Mutating a minibinder against a VapC family toxin

The target was a type II toxin-antitoxin system VapC family toxin from Chloroflexota.

Target sequence: MQLTLNLEFIPATPRNLIRPIIWLDAGWASALLGFTKKVEISQALSDALQHGDEDEHDQQLYDALWLAHHHLVIDQRPSLSFTFDYLHNDKLRGRYLERSLRLHVEEREDLILLGLLQDFPIPSNQPKE

Starting binder sequence: MKFEIVEIERFYDKDGKLSSVAVLIRREDGRLNILRRPGTENVKKAALEAYYREYGEYPEDLQ

A model of the two together, with the target as the first chain:
Amino acid sequence: MQLTLNLEFIPATPRNLIRPIIWLDAGWASALLGFTKKVEISQALSDALQHGDEDEHDQQLYDALWLAHHHLVIDQRPSLSFTFDYLHNDKLRGRYLERSLRLHVEEREDLILLGLLQDFPIPSNQPKE
Amino acid sequence: MKFEIVEIERFYDKDGKLSSVAVLIRREDGRLNILRRPGTENVKKAALEAYYREYGEYPEDLQ
């Protein structure tokens, strides 16, 4: 899965170092929520929700998919960016921390993708401001 | 101005014990939020308490 480049030299002008987006199967949560298409979550979203507690991580992923399900299936919005607000239990400090992520959900022909907003390509090749 | 309670869901731990209750709400501007409280036998009360903890008031429109 991880790409490793073995070059004797590095080109003076690297053309593209953009890392590929990795998509993970969300089959466990998609079955519980009743999705009819395959659902994938970006690795970046999974990593953003990882704070060290596996049960909390699973719950946060389920909650993100729960919101995505409502948008896609109940509200019938096949492509939507939305805010996911959640609480992280910081056990070292004995308090909850408020967290917020901008997510994007997109229904395609054979699958549904949920990720961070930046995981979805920009249609133009123009530089960002 | 009303917040709509859209859905209430129960979550169980591996021992089958109620672990939390979560409430999916819709704000007037269409945004969705999930509010969560430790589980109790009174699911509706737990959902109302989750709402109160987040907003400092009870919703006017209850399901």

All structures and effects described here are model predictions, untested by experiment.

The first variant made three mutations in the starting binder, our initial template: A22M, L24F and N33Q. The predicted effect was strongly negative. In the template, binder A22 lay against target W66, binder L24 against target W66, L67 and H70, and binder N33 hydrogen-bonded to target D85. The variant could not be placed reliably. Larger side chains may have crowded W66, but no single mutation could be blamed.

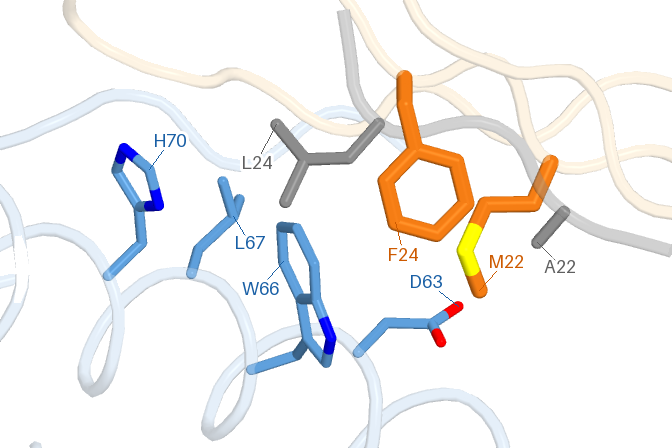
Binder L24F and A22M with target D63, W66, L67 and H70; old side chains are gray, new ones orange and target residues blue. In every panel, a dashed line is a polar contact in that particular model; the text follows the consensus of the predictions, so the two can differ.

Next came L24A alone, which was predicted to bind far more weakly. No dependable complex emerged. Alanine lacks most of the hydrocarbon with which leucine reached from the binder's second strand to target W66, L67 and H70, so it probably left a hollow in the middle of the interface.

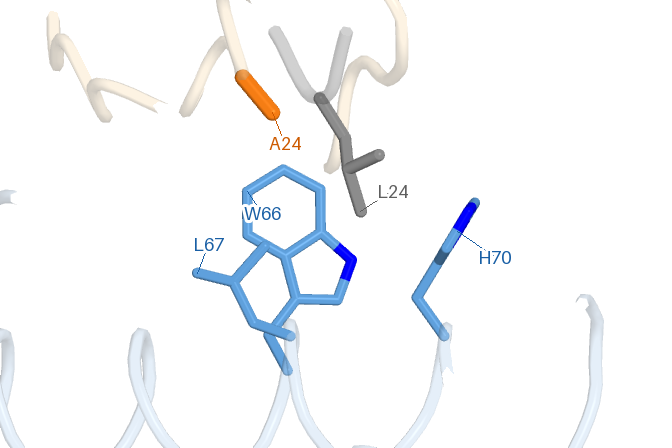
Binder L24A with target W66, L67 and H70.

For L32Y, on the binder's third strand, the predicted effect was negative. Tyrosine kept leucine's contacts with target L67, H70 and H71, but binder N33 lost its hydrogen bond to target D85, and binder F11 came away from target W66. Accommodating the larger ring seemed to cost contacts elsewhere.

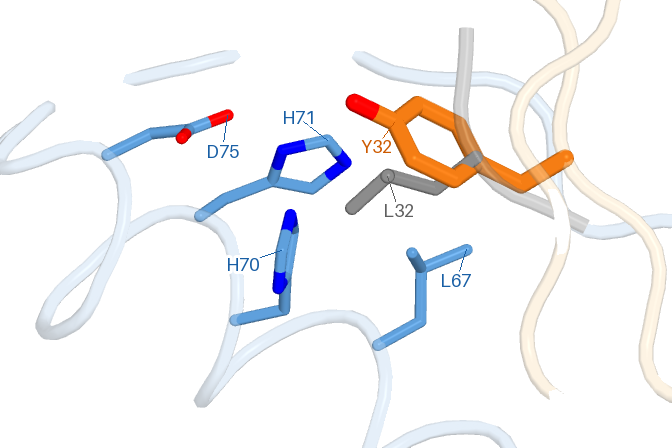
Binder L32Y beside target L67, H70, H71 and D75.

Pairing S20D with L32D had a strongly negative predicted effect, and left the binding mode uncertain. Binder S20 had only grazed target Q59, whereas binder L32 had nestled against target L67, H70 and H71. Burying a short, charged aspartate in place of leucine is costly, which made L32D the likelier cause, though it was not tried alone.

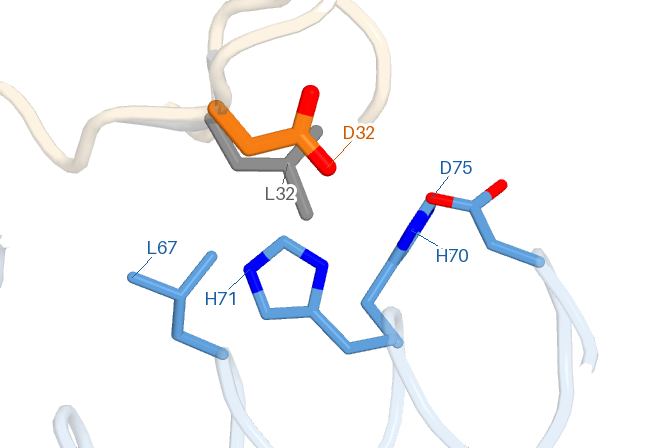
Binder L32D beside target L67, H70, H71 and D75.

With A22Q, the binder was predicted to bind more weakly. Alanine's methyl group had rested against target W66, and with glutamine there was no reliable placement. A longer, polar side chain probably had too little room beside that ring.

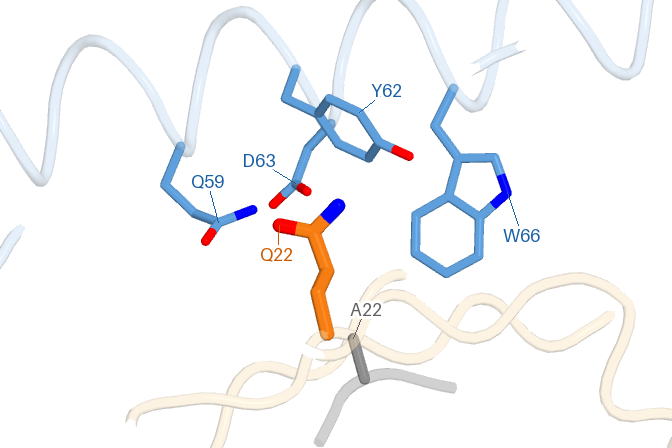
Binder A22Q, overlaid on the earlier design's pose, with target Q59, Y62, D63 and W66.

The variant carrying I34H and R36V was predicted to bind much more weakly. Binder I34 had contacted target D63, W66 and L67, while binder R36 had leaned on target Q59 and formed a salt bridge with D63. No trustworthy complex remained to inspect, but histidine is more polar than isoleucine and valine cannot pair with a charge, so either could have hurt.

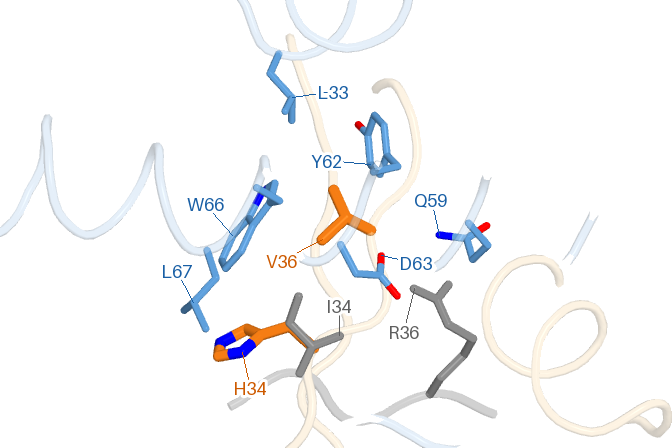
Binder I34H and R36V with target L33, Q59, Y62, D63, W66 and L67.

V6A, I34Y and R36L together also had a strongly negative predicted effect, with no well-defined complex. Alanine shortened a side chain that had touched target H70, tyrosine added bulk where isoleucine had met target D63, W66 and L67, and leucine removed the charge paired with D63. Their contributions could not be separated.

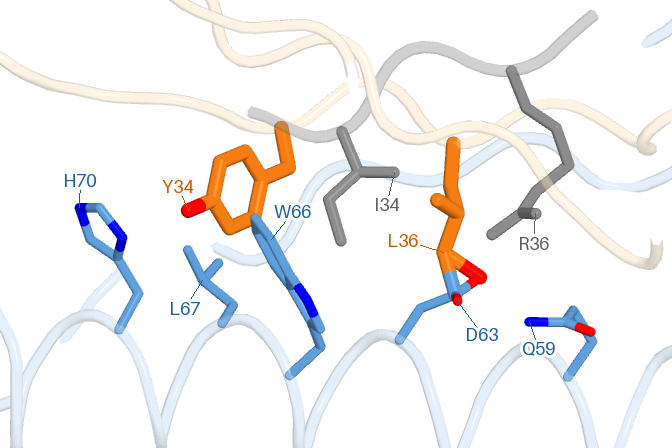
Binder I34Y and R36L with target Q59, D63, W66, L67 and H70.

Combining E7L, F11D and A22M gave a binder predicted to bind far more weakly. All three original residues had touched target W66, with binder E7 also hydrogen-bonding to it and binder F11 extending to target Q59 and Y62. The variant's position was unresolved. Losing a hydrogen bond and an aromatic ring while enlarging the alanine plausibly spoiled the fit around W66.

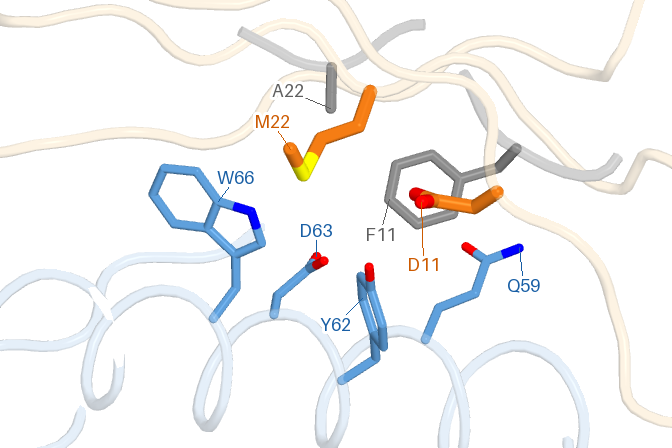
Binder F11D and A22M with target Q59, Y62, D63 and W66.

For E9R, on the binder's first strand, the predicted effect was positive. Glutamate had lain against target W66; arginine kept that contact and added a hydrogen bond to target Y62. Its long chain can run along an aromatic ring while its tip donates hydrogen bonds, which may explain the gain. This variant became the template.

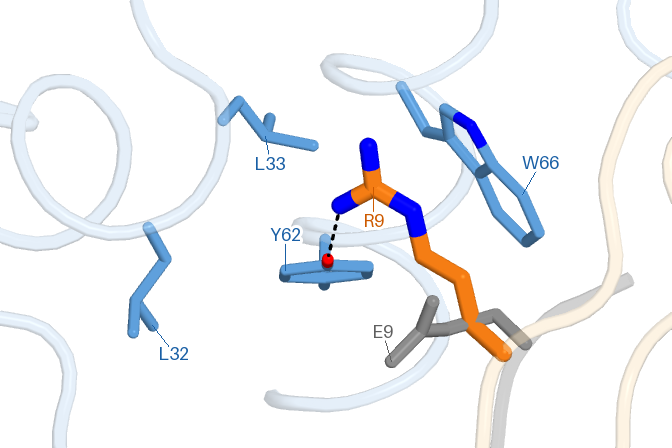
Binder E9R with target L32, L33, Y62 and W66.

Y12F with Y52E left predicted binding essentially unchanged. Neither binder position, one on the first strand and one on the helix, made a consistent contact with the target before or after. The mutations were not kept.

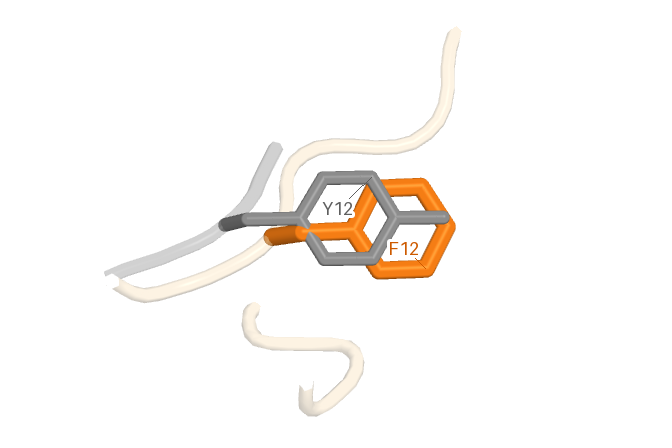
Binder Y12F, with no target residue near enough to draw.

The variant with R9K, D15N and V23A was predicted to bind more tightly. Lysine preserved arginine's hydrogen bond to target Y62 and its contact with target W66. Binder loop position 15 still had no lasting contact, and binder A23 just brushed W66, where valine had made no consistent contact. These small differences did not explain the gain. All three mutations entered the template.

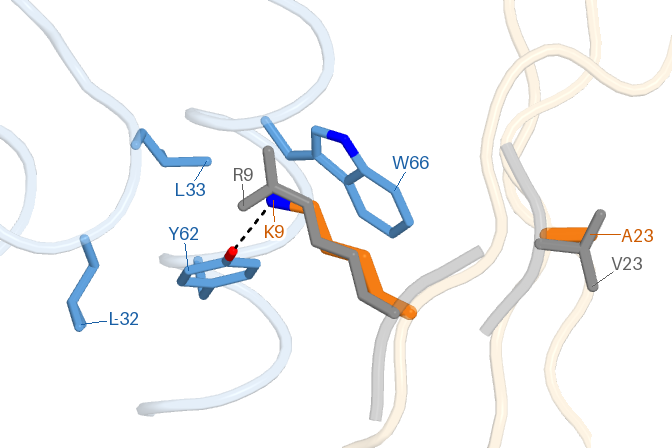
Binder R9K and V23A with target L32, L33, Y62 and W66.

The predicted effect of S20N was neutral. Asparagine, like serine, only skimmed target Q59, suggesting a peripheral position. Binder F11 lost its contact with target W66 at no evident cost, and the template stayed as it was.

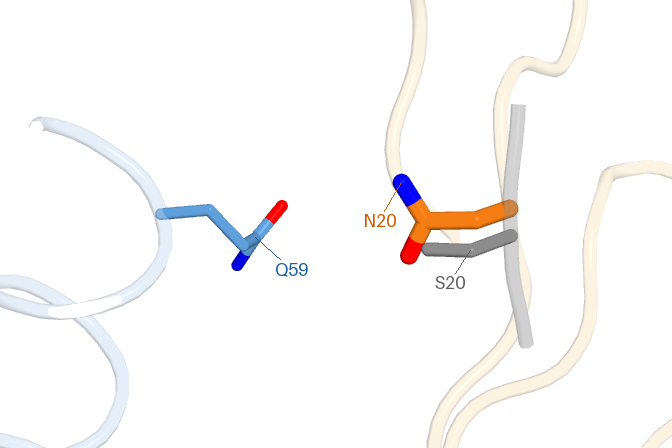
Binder S20N beside target Q59.

F11W likewise made little difference to predicted binding. Phenylalanine had contacted target Q59, Y62 and W66. Tryptophan kept the first two, left W66, reached target W28 and D58, and hydrogen-bonded to target D55. Meanwhile, binder K9 lost its hydrogen bond to target Y62. Gains and losses may have cancelled, and the template retained phenylalanine.

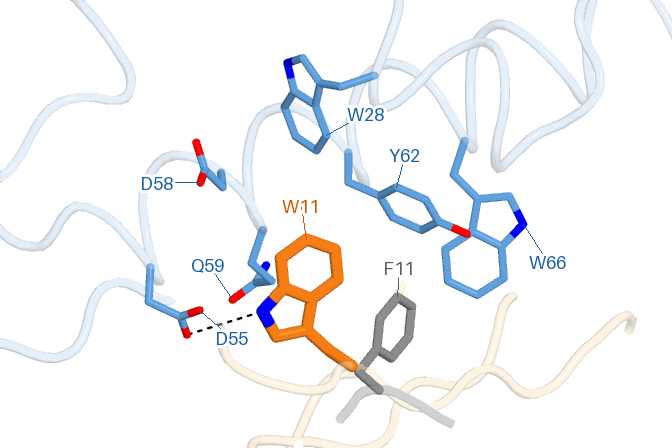
Binder F11W with target W28, D55, D58, Q59, Y62 and W66.

L24Y had a negative predicted effect. Leucine had sat against target W66, L67 and H70; tyrosine instead met target Y62, D63 and W66, hydrogen-bonding to D63, and the binder shifted. Binder S19 and S20 gained hydrogen bonds to target Q59, but binder E7 and K9 no longer lay against W66, and K9 lost its bond to Y62. Binder D13 also approached the like-charged target D55. The larger, hydroxyl-bearing ring apparently did not fit the original arrangement.

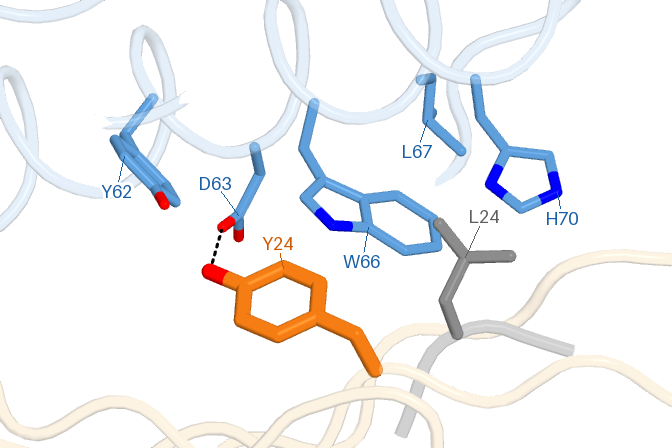
Binder L24Y with target Y62, D63, W66, L67 and H70.

With K9E, F11E and L24I, the binder was predicted to bind far more weakly, and it docked differently. Binder E9 formed a salt bridge with target R99, binder E11 paired with target R95 and touched target L97, and binder I24 had no stable partner. The starting design had used the original site with glutamate at position 9, so that residue alone seemed unlikely to explain the move. New salt bridges did not make up for the lost contacts around target W66.

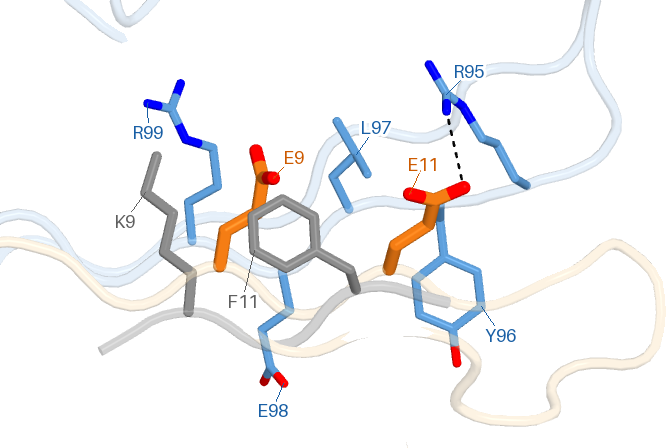
Binder F11E and K9E, with the earlier binder overlaid on the variant's pose, beside target R95, Y96, L97, E98 and R99.

For K9R with E28P, the predicted effect was positive. Arginine made the same contacts as lysine with target Y62 and W66, and binder position 28 had no persistent contact either way. Binder F11 lost touch with target W66, and binder R26 lost its hydrogen bond to target H70, so the contacts did not account for the gain. Proline may have stiffened its loop, but neither mutation was isolated. Both were carried into the template.

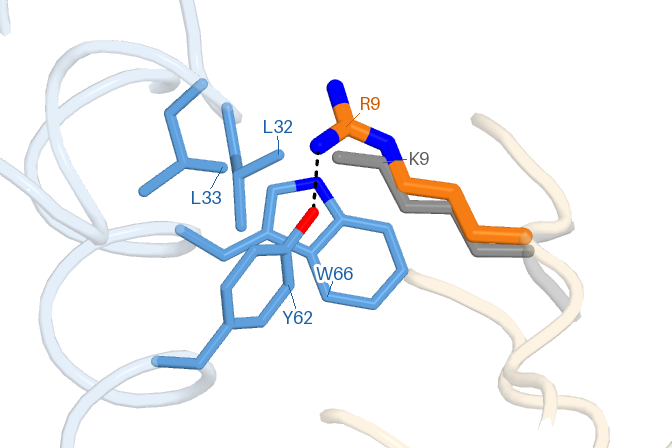
Binder K9R with target L32, L33, Y62 and W66.

S20N, N33S and I34V gave a variant predicted to bind more weakly. At binder position 33, serine lost the hydrogen bond to target D85 and only grazed target L67. At position 34, valine kept target D63 and W66 but no longer reached L67. Binder N20 brushed target Q59, and hydrogen bonds appeared from binder R9 to the backbone of target L32 and from binder R26 to target H70. Since S20N had been neutral earlier, the two shortened side chains were the likelier causes.

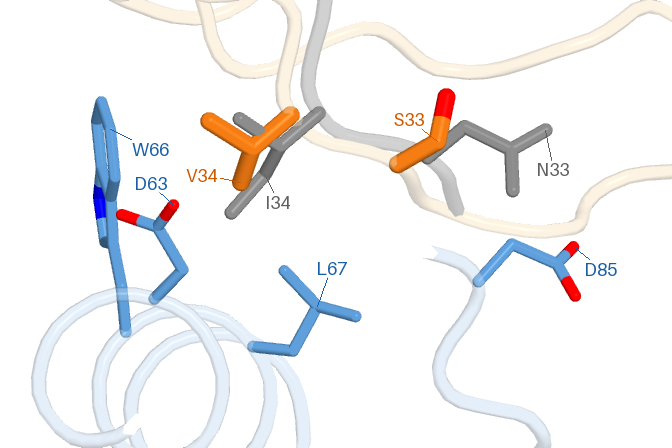
Binder I34V and N33S with target D63, W66, L67 and D85.

The predicted effect of E7D, F11Y and A22V was strongly negative, and no reliable complex formed in the model. Binder E7 had hydrogen-bonded to target W66, binder A22 had rested against it, and binder F11 had met target Q59 and Y62. Each mutation looked conservative, yet aspartate might have fallen short of W66, valine might have crowded it, and tyrosine brought an extra hydroxyl to accommodate.

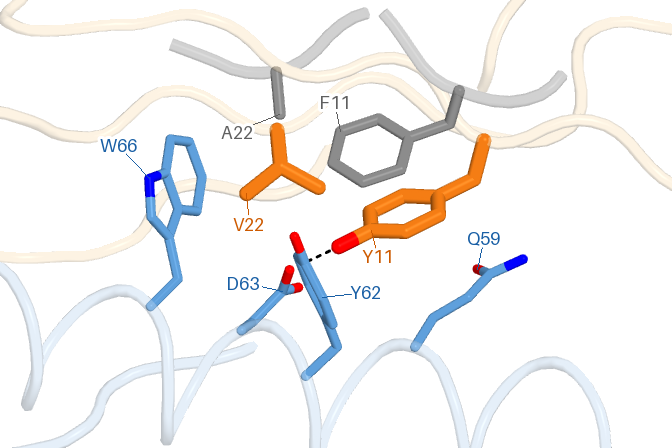
Binder F11Y and A22V with target Q59, Y62, D63 and W66.

The variant combining F11L, A22K and A23N was predicted to bind much more weakly. Binder L11 lost phenylalanine's contact with target Q59 and scarcely reached target Y62. Binder K22 kept contact with target W66 and formed a salt bridge with target D63, while binder N23, like alanine, only skimmed W66. The binder shifted: its E7 gained a hydrogen bond to target H70, its R9 settled against target L33 and Y62, and its R36 left Q59. Losing the aromatic ring and making room for lysine probably outweighed the new contacts.

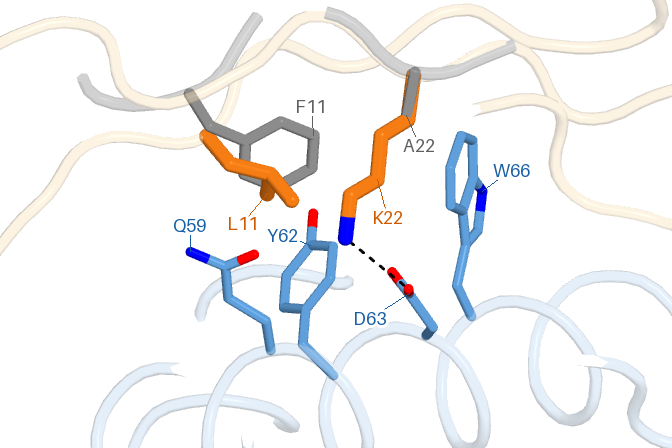
Binder A22K and F11L with target Q59, Y62, D63 and W66.

The best design was therefore the template reached through K9R and E28P. It differed from the start by E9R, D15N, V23A and E28P, and was predicted to bind far more tightly, with a confidently modelled interface.

Final binder sequence: MKFEIVEIRRFYDKNGKLSSVAALIRRPDGRLNILRRPGTENVKKAALEAYYREYGEYPEDLQ

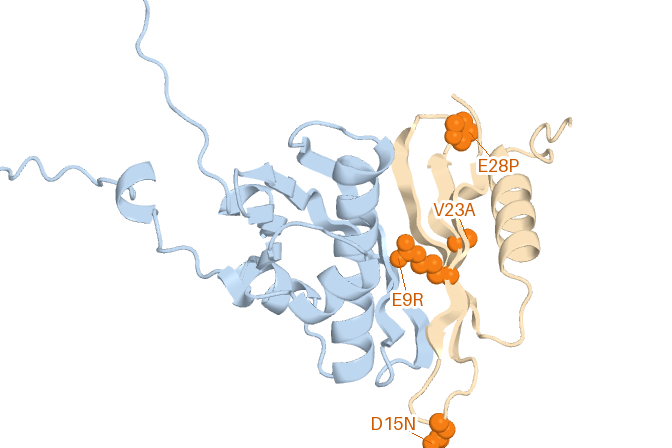
The whole final complex, with the target pale blue, the binder pale orange and side chains that differ from the start as orange spheres.

Taken together, the predictions favored a binder that laid its strands over the target's helical surface around W66, L67 and H70. The centre called for closely fitted hydrophobic side chains on the binder: a small alanine at 22, leucines at 24 and 32, and isoleucine at 34. Beside them, the predictions favored arginine or lysine at binder position 9, reaching target Y62 and W66, and an aromatic ring at 11 against target Q59 and Y62, where phenylalanine and tryptophan fared alike.

Polar partners surrounded this core in the best design. Binder E7 and N33 hydrogen-bonded to target W66 and D85, respectively, and binder R26, R31 and R36 formed salt bridges with target D75, D85 and D63, though none of these binder residues was mutated alone. The predictions argued against enlarging binder position 22, shrinking 24, or placing aromatic rings at 24 or 32. With less certainty, because the mutations came in groups, they also disfavored acids at 11 or 32, shorter side chains at 33 and 34, and losing the arginine at 36. Extra hydrogen bonds and salt bridges did not improve predicted binding when they came with a displaced core.